# Nanobody substitutions at a helical surface of HepT

The site on the tRNA nuclease HepT from Aphanizomenon flos-aquae posed a mixed chemical problem. Its helices presented aromatic and aliphatic side chains among glutamines and charged residues, so a binder had to cover nonpolar surface while accommodating polar groups that are costly to take out of water.

Target sequence: MTNIEPVIIETRLELIGRYLDHLKKFENISLDDYLSSFEQQLITERLLQLITQAAIDINDHILSKLKSGKSYTNFEAFIELGKYQILTPELAKQIAPSSGLRNRLVHEYDDIDPNQVFMAISFALQQYPLYVRQINSYLITLEEEND

Starting nanobody (VHH): QVQLQESGGGLVQAGGSLRLSCTTSGFTSGVLMASWFRQAPGEEREFVGRILVLVGSTRYADSVKGRFTISRDNAKNTFYLQMNSLKTEDTAVYYCAAIDAVNFRVYWGQGTQVTVSS

Predicted starting complex, target first:
Amino acid sequence: MTNIEPVIIETRLELIGRYLDHLKKFENISLDDYLSSFEQQLITERLLQLITQAAIDINDHILSKLKSGKSYTNFEAFIELGKYQILTPELAKQIAPSSGLRNRLVHEYDDIDPNQVFMAISFALQQYPLYVRQINSYLITLEEEND
Amino acid sequence: QVQLQESGGGLVQAGGSLRLSCTTSGFTSGVLMASWFRQAPGEEREFVGRILVLVGSTRYADSVKGRFTISRDNAKNTFYLQMNSLKTEDTAVYYCAAIDAVNFRVYWGQGTQVTVSS
């Protein structure tokens, strides 16, 4: 698709990579330590919000160029990338709940259950490296086709 | 309404085995992740393990690795915690938690008591 702007996607993939590197520092934190530290809760909440938002922005950019005139919820955008095989359908289904995670972090920040965020750390650290790799693979195919 | 119900708790001697069940209902779009937690009297809640449903990936706390196994029965909408080589330190109320596959909300069961006697 000739209208996709790789720099928009590449910039966000770099941000996701950086946020994942920081989030990985919390990979082995105990639940007890996590619940005792307001600072660690705030840091992980912000990292998860930024990761999920960057992915949503990538999805919206790609789909706006592939299916002009159609609107998708954030959840549907992940699923649709699976239908295009830009993501594997399995990853698309597994990672689409990120739309719900982002929504809670943005809109329900004063009622966030820290147990939910604790569980989301391992989810993101498993799923988002796969997302980054698959989106990178897609960009490589676009560069080969355009030049 | 989303509901989780734990069952299978009880009294067991050290070295024994017990299997807990967590039956889920009301997850119209499915469960993304199920987790087991436990809490002994006067202590804080402790993570035991979790399963990512579609991939089947599991992770366990160090204190239970090699002794506890999480599994799933899709036909029965049930998650299991198989507990082997039980120790008195495993005595706790065990809670199932599940995350909705669409909205990422966490839901908790009521808990089931496990008591390990020496």

All structures and binding outcomes here were computational estimates, and none was measured. Residues are numbered sequentially along each chain, not by an antibody scheme. Target residues are marked as HepT or the target's, and all others belong to the binder, whose variable loops are CDR1, CDR2 and CDR3. Each design was made from, and compared with, the best so far, called the incumbent.

## Design 1: Val53Gln + Val102Leu + Val106Gln

Val53Gln + Val102Leu + Val106Gln was predicted to bind far worse than the starting nanobody. Val53 in CDR2 had only grazed HepT Gln94. In CDR3, Val102 had rested against HepT Phe75, and Val106 against the target's Asp113, Gln116 and Met119. A polar amide at 106 may have suited that packing poorly, but the design could not be placed reliably and no substitution could be singled out.

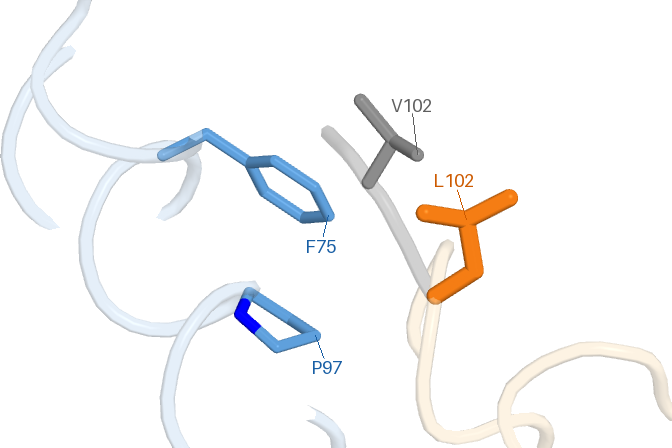
Val102Leu is shown near HepT Phe75 and Pro97, with the old side chain gray, the new one orange and target residues blue. Here and below, any dashes link polar atoms that lie close in one sampled model; the description keeps to bonds found in a majority of the models.

## Design 2: Leu52Gln + Arg105Asp

Leu52Gln + Arg105Asp came out behind the incumbent in the prediction. Leu52 in CDR2 had lain against HepT Gln126, while Arg105 in CDR3 had formed a salt bridge with HepT Glu108 despite sitting beside the target's positive Arg104. The new binding geometry was uncertain, so contacts could not separate the effects of removing the leucine and reversing the charge.

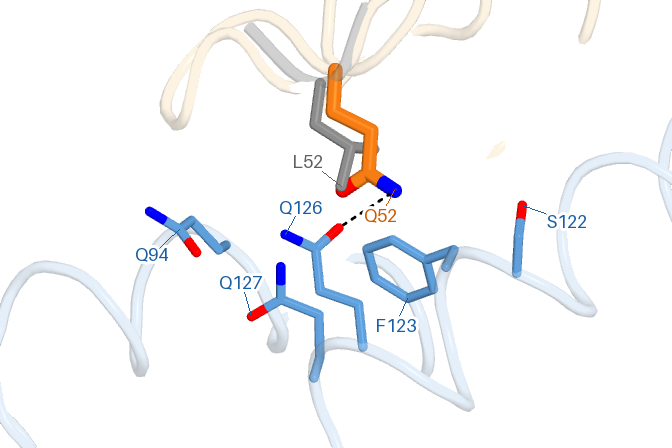
Leu52Gln is shown with HepT Ser122, Phe123, Gln126 and Gln127.

## Design 3: Leu52Gln + Leu54Tyr

With Leu52Gln + Leu54Tyr, the nanobody was expected to be a much weaker binder. These CDR2 leucines had packed against polar residues, Leu52 at HepT Gln126 and Leu54 at HepT Lys93 and Gln94. Such residues offer nonpolar surface along their methylene groups. Added polarity or ring bulk may have disturbed the fit, although no dependable model showed how.

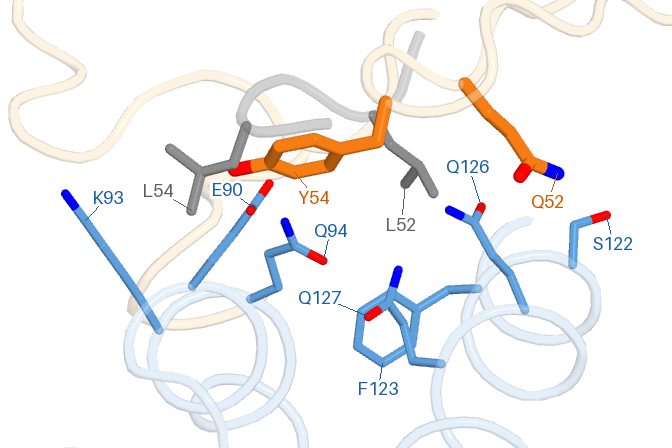
Leu52Gln + Leu54Tyr is shown with HepT Lys93, Gln94, Phe123 and Gln126.

## Design 4: Leu52Asn + Phe104Leu + Val106Phe

Leu52Asn + Phe104Leu + Val106Phe fell far behind in the prediction. Phe104 in CDR3 had nestled among HepT Pro97, Gly100, Leu101, Gln116, Ala120 and Phe123, with a backbone hydrogen bond to that glutamine. Leucine would plausibly fill this space less completely. However, the packing residues at 52 and 106 also changed, and the resulting placement was too doubtful to assign blame.

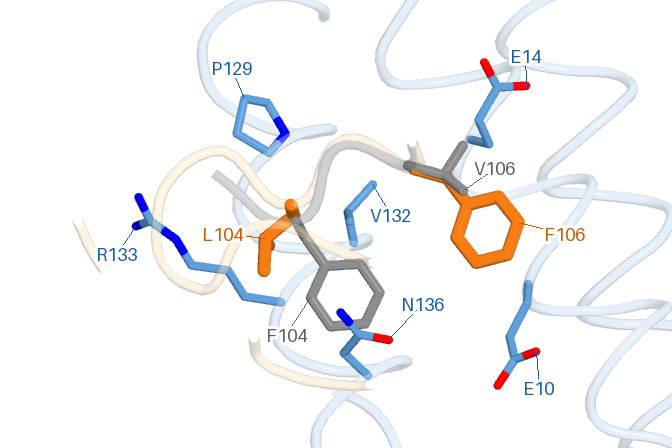
Phe104Leu + Val106Phe is shown with the old binder overlaid on the new pose, near HepT Glu10, Glu14, Val132 and Arg133.

## Design 5: Leu52Tyr + Ser57Gly

Much worse binding was predicted for Leu52Tyr + Ser57Gly. Both CDR2 residues had engaged HepT Gln126, the leucine by packing and the serine by a hydrogen bond. Glycine removed the hydroxyl and probably loosened the loop, while tyrosine required more room. Either could have mattered, but no reliable complex emerged.

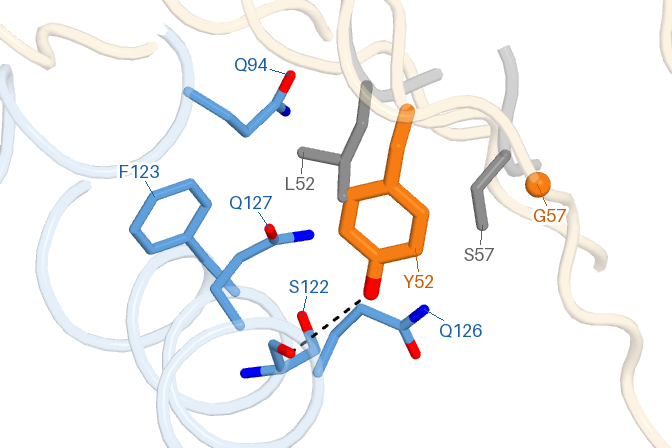
Leu52Tyr + Ser57Gly is shown with HepT Ser122, Phe123, Gln126 and Gln127.

## Design 6: Val102Tyr + Asn103Asp + Arg105Asn

The CDR3 combination Val102Tyr + Asn103Asp + Arg105Asn was expected to be a far weaker binder. It enlarged the residue at HepT Phe75, charged one that had only brushed HepT Gly100, Leu101 and Arg104, and removed the partner of HepT Glu108. A more negative loop might seem suited to the target's arginine, but with its position unresolved, contacts did not explain the result.

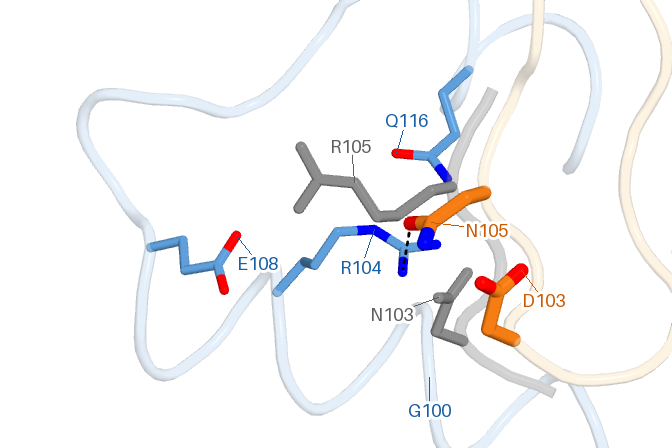
Asn103Asp + Arg105Asn is shown with HepT Gly100, Arg104, Glu108 and Gln116.

## Design 7: Leu52Ile + Val102Arg + Arg105Asn

Leu52Ile + Val102Arg + Arg105Asn came out about level in the prediction, and the starting nanobody remained the incumbent. Asn105 gave up the salt bridge to HepT Glu108 but replaced a like-charge encounter with a hydrogen bond to HepT Arg104. Arg102 still lay against HepT Phe75. Meanwhile, Ile52 scarcely reached HepT Gln126, and Ser57 lost its hydrogen bond there. Gains and losses may have cancelled.

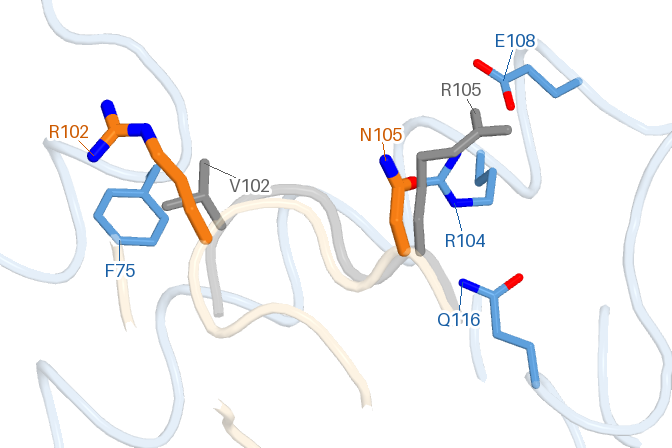
Val102Arg + Arg105Asn is shown with HepT Phe75, Arg104, Glu108 and Gln116.

## Design 8: Arg105Asp + Val106Asn

Arg105Asp + Val106Asn was predicted to bind far worse. It reversed the charge near HepT Arg104 and Glu108 and put an amide where valine had touched HepT Met119. No trustworthy arrangement was obtained. As in design 1, a polar residue at 106 accompanied a large decline, suggesting a preference for hydrocarbon there.

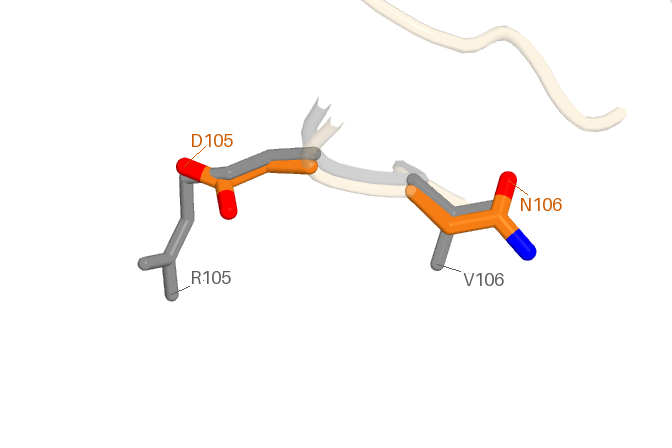
Arg105Asp + Val106Asn is shown with the old binder overlaid on the new pose.

## Design 9: Ser57Asp + Arg105Asp

Ser57Asp + Arg105Asp came out far ahead in the prediction and became the incumbent. Asp105 formed a salt bridge with HepT Arg104, turning repulsion into attraction at the cost of the old bridge to HepT Glu108. Asp57 packed against HepT Gln126 where serine had hydrogen-bonded, and Val102 lost contact with HepT Phas75's ring region.

Charge pairing offered the readiest explanation, but the substitutions were not tested separately. Asp105 had also appeared in designs 2 and 8, so any benefit apparently depended on the accompanying changes.

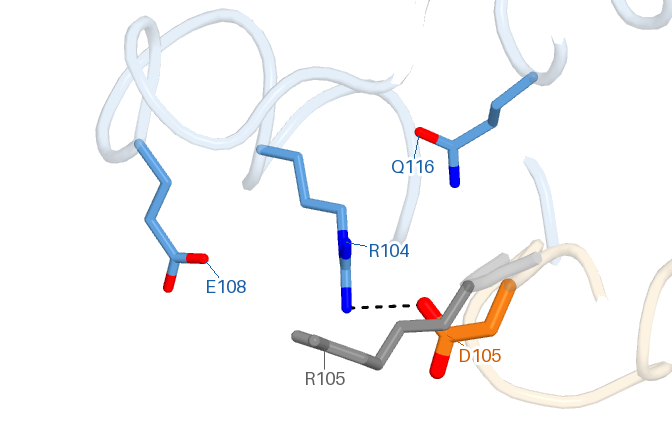
Arg105Asp is shown with HepT Arg104, Glu108 and Gln116.

## Design 10: Leu32Asn + Asp105Asn

Leu32Asn + Asp105Asn was expected to be a weaker binder than the new incumbent. In CDR1, Asn32 exchanged packing against HepT Gln94, Pro97 and Phe123 for additional hydrogen bonding to that glutamine. Asn105 still reached HepT Arg104, but through a hydrogen bond instead of a salt bridge. Losing the charge was a plausible cost, though inseparable here from the CDR1 change.

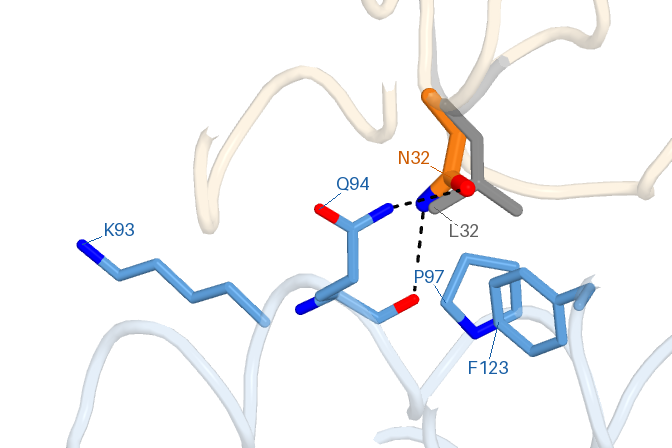
Leu32Asn is shown with HepT Lys93, Gln94, Pro97 and Phe123.

## Design 11: Met33Leu + Leu54Tyr

The prediction put Met33Leu + Leu54Tyr far behind. Met33 in CDR1 had touched HepT Met119, and Leu54 had lain along HepT Lys93 and Gln94, making a backbone hydrogen bond to the latter. The new interface could not be modelled with confidence. Tyr54 had also featured in design 3, hinting that its rigid ring fitted poorly, although branching at 33 may have contributed.

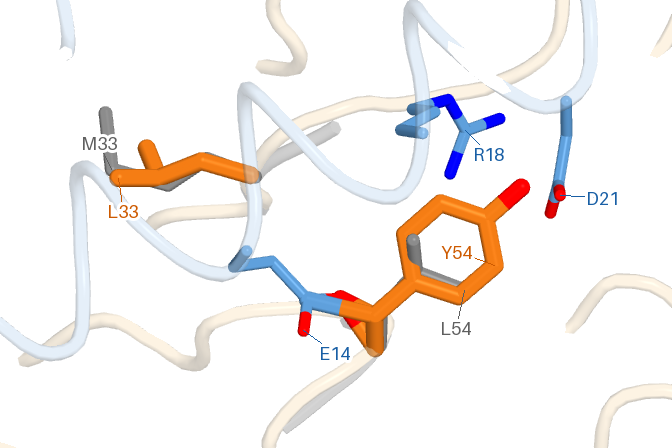
Met33Leu + Leu54Tyr is shown with the old binder overlaid on the new pose, near HepT Glu14, Arg18 and Asp21.

## Design 12: Leu32Asn + Leu54Lys

Leu32Asn + Leu54Lys was predicted to bind better and replaced design 9 as the incumbent. Asn32 again hydrogen-bonded to the side chain and backbone of HepT Gln94. Lys54 preserved the leucine's packing and backbone hydrogen bond, presumably because its flexible methylene chain could play a similar role. Nearby, Val53 gained a backbone hydrogen bond to HepT Gln94, and Val55 reached HepT Glu90. This richer network may have outweighed the packing lost at 32.

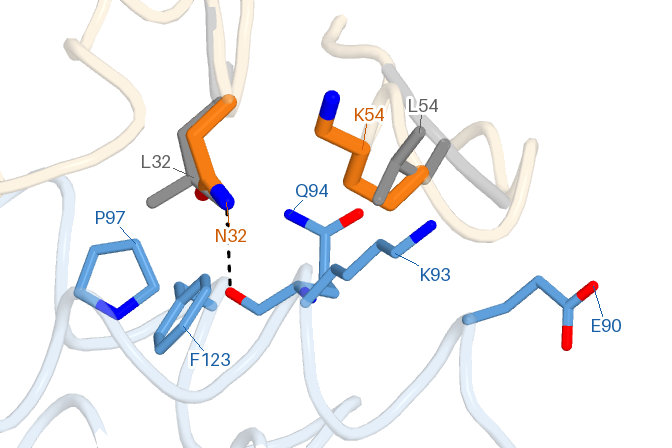
Leu32Asn + Leu54Lys is shown with HepT Glu90, Lys93, Gln94, Pro97 and Phe123.

## Design 13: Asn32Leu + Lys54Leu + Val106Leu

Asn32Leu + Lys54Leu + Val106Leu was expected to be a stronger binder still and became the incumbent. Leu32 recovered its packing against HepT Gln94, Pro97 and Phe123 at the expense of hydrogen bonds, and Leu54 kept the lysine's contacts. Leu106 lay against HepT Asn115 and Gln116 and left HepT Met119, which Ser35 now touched.

The reversions left Val106Leu as the only difference from design 9, so the advance over that design belonged to the larger aliphatic side chain. Whether the reversions themselves helped remained unknown.

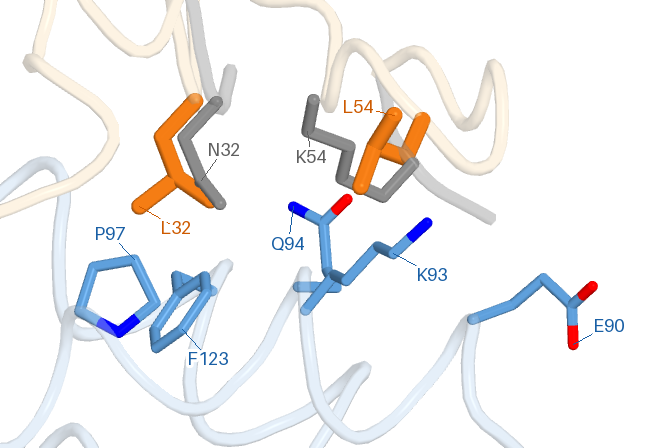
Asn32Leu + Lys54Leu is shown with HepT Glu90, Lys93, Gln94, Pro97 and Phe123.

## Design 14: Asp57Ser + Asn103Asp + Asp105Leu

Asp57Ser + Asn103Asp + Asp105Leu came out behind in the prediction. Ser57 regained its hydrogen bond to HepT Gln126. Leu105 could lean against HepT Arg104 but could not pair with its charge, and Asp103, as peripheral as the asparagine before it, supplied no replacement bridge. The result was consistent with a useful salt bridge at 105, without isolating it.

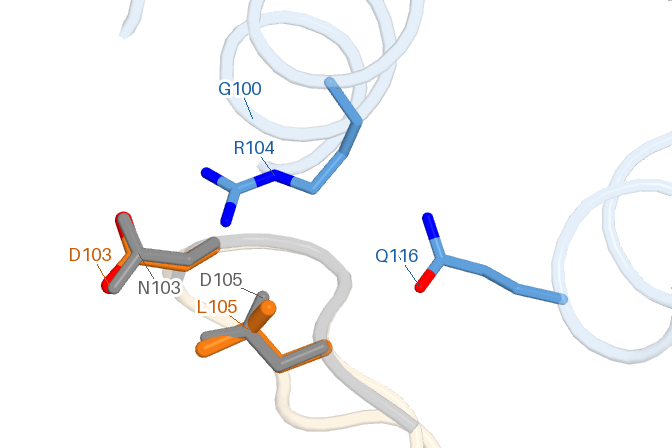
Asn103Asp + Asp105Leu is shown with HepT Gly100, Arg104 and Gln116.

## Ser57Asp + Arg105Asp + Val106Leu

Design 13 was the best overall, carrying Ser57Asp + Arg105Asp + Val106Leu relative to the start. It was predicted to bind far better than the starting nanobody, with a confidently modelled interface.

Final sequence: QVQLQESGGGLVQAGGSLRLSCTTSGFTSGVLMASWFRQAPGEEREFVGRILVLVGDTRYADSVKGRFTISRDNAKNTFYLQMNSLKTEDTAVYYCAAIDAVNFDLYWGQGTQVTVSS

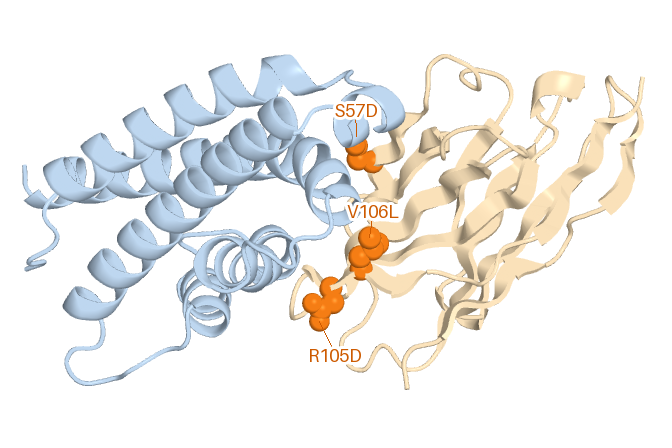
The final complex is shown with HepT pale blue, the binder pale orange and the side chains that differ from the start as orange spheres.

The predictions favored a nonpolar core with matched charge beside it. Phe104 sat among HepT Pro97, Leu101, Ala120 and Phe123, while Leu32, Met33, Leu52 and Ile99 covered the patch formed by HepT Met119 and Phe123. Framework aromatics Phe37, Phe47 and Trp108 extended the contact but were never varied.

The favored pattern had aspartate at 105 facing HepT Arg104, together with aspartate at 57 beside HepT Gln126, and an aliphatic residue at 106, preferably leucine. Around HepT Gln94, the models accepted either leucines at 32 and 54 or the pair Asn32 and Lys54. They disfavored designs with amides at 52 or 106, tyrosine at 52 or 54, leucine replacing Phe104, or loss of the negative charge at 105, although each of these cautions rested on combined substitutions.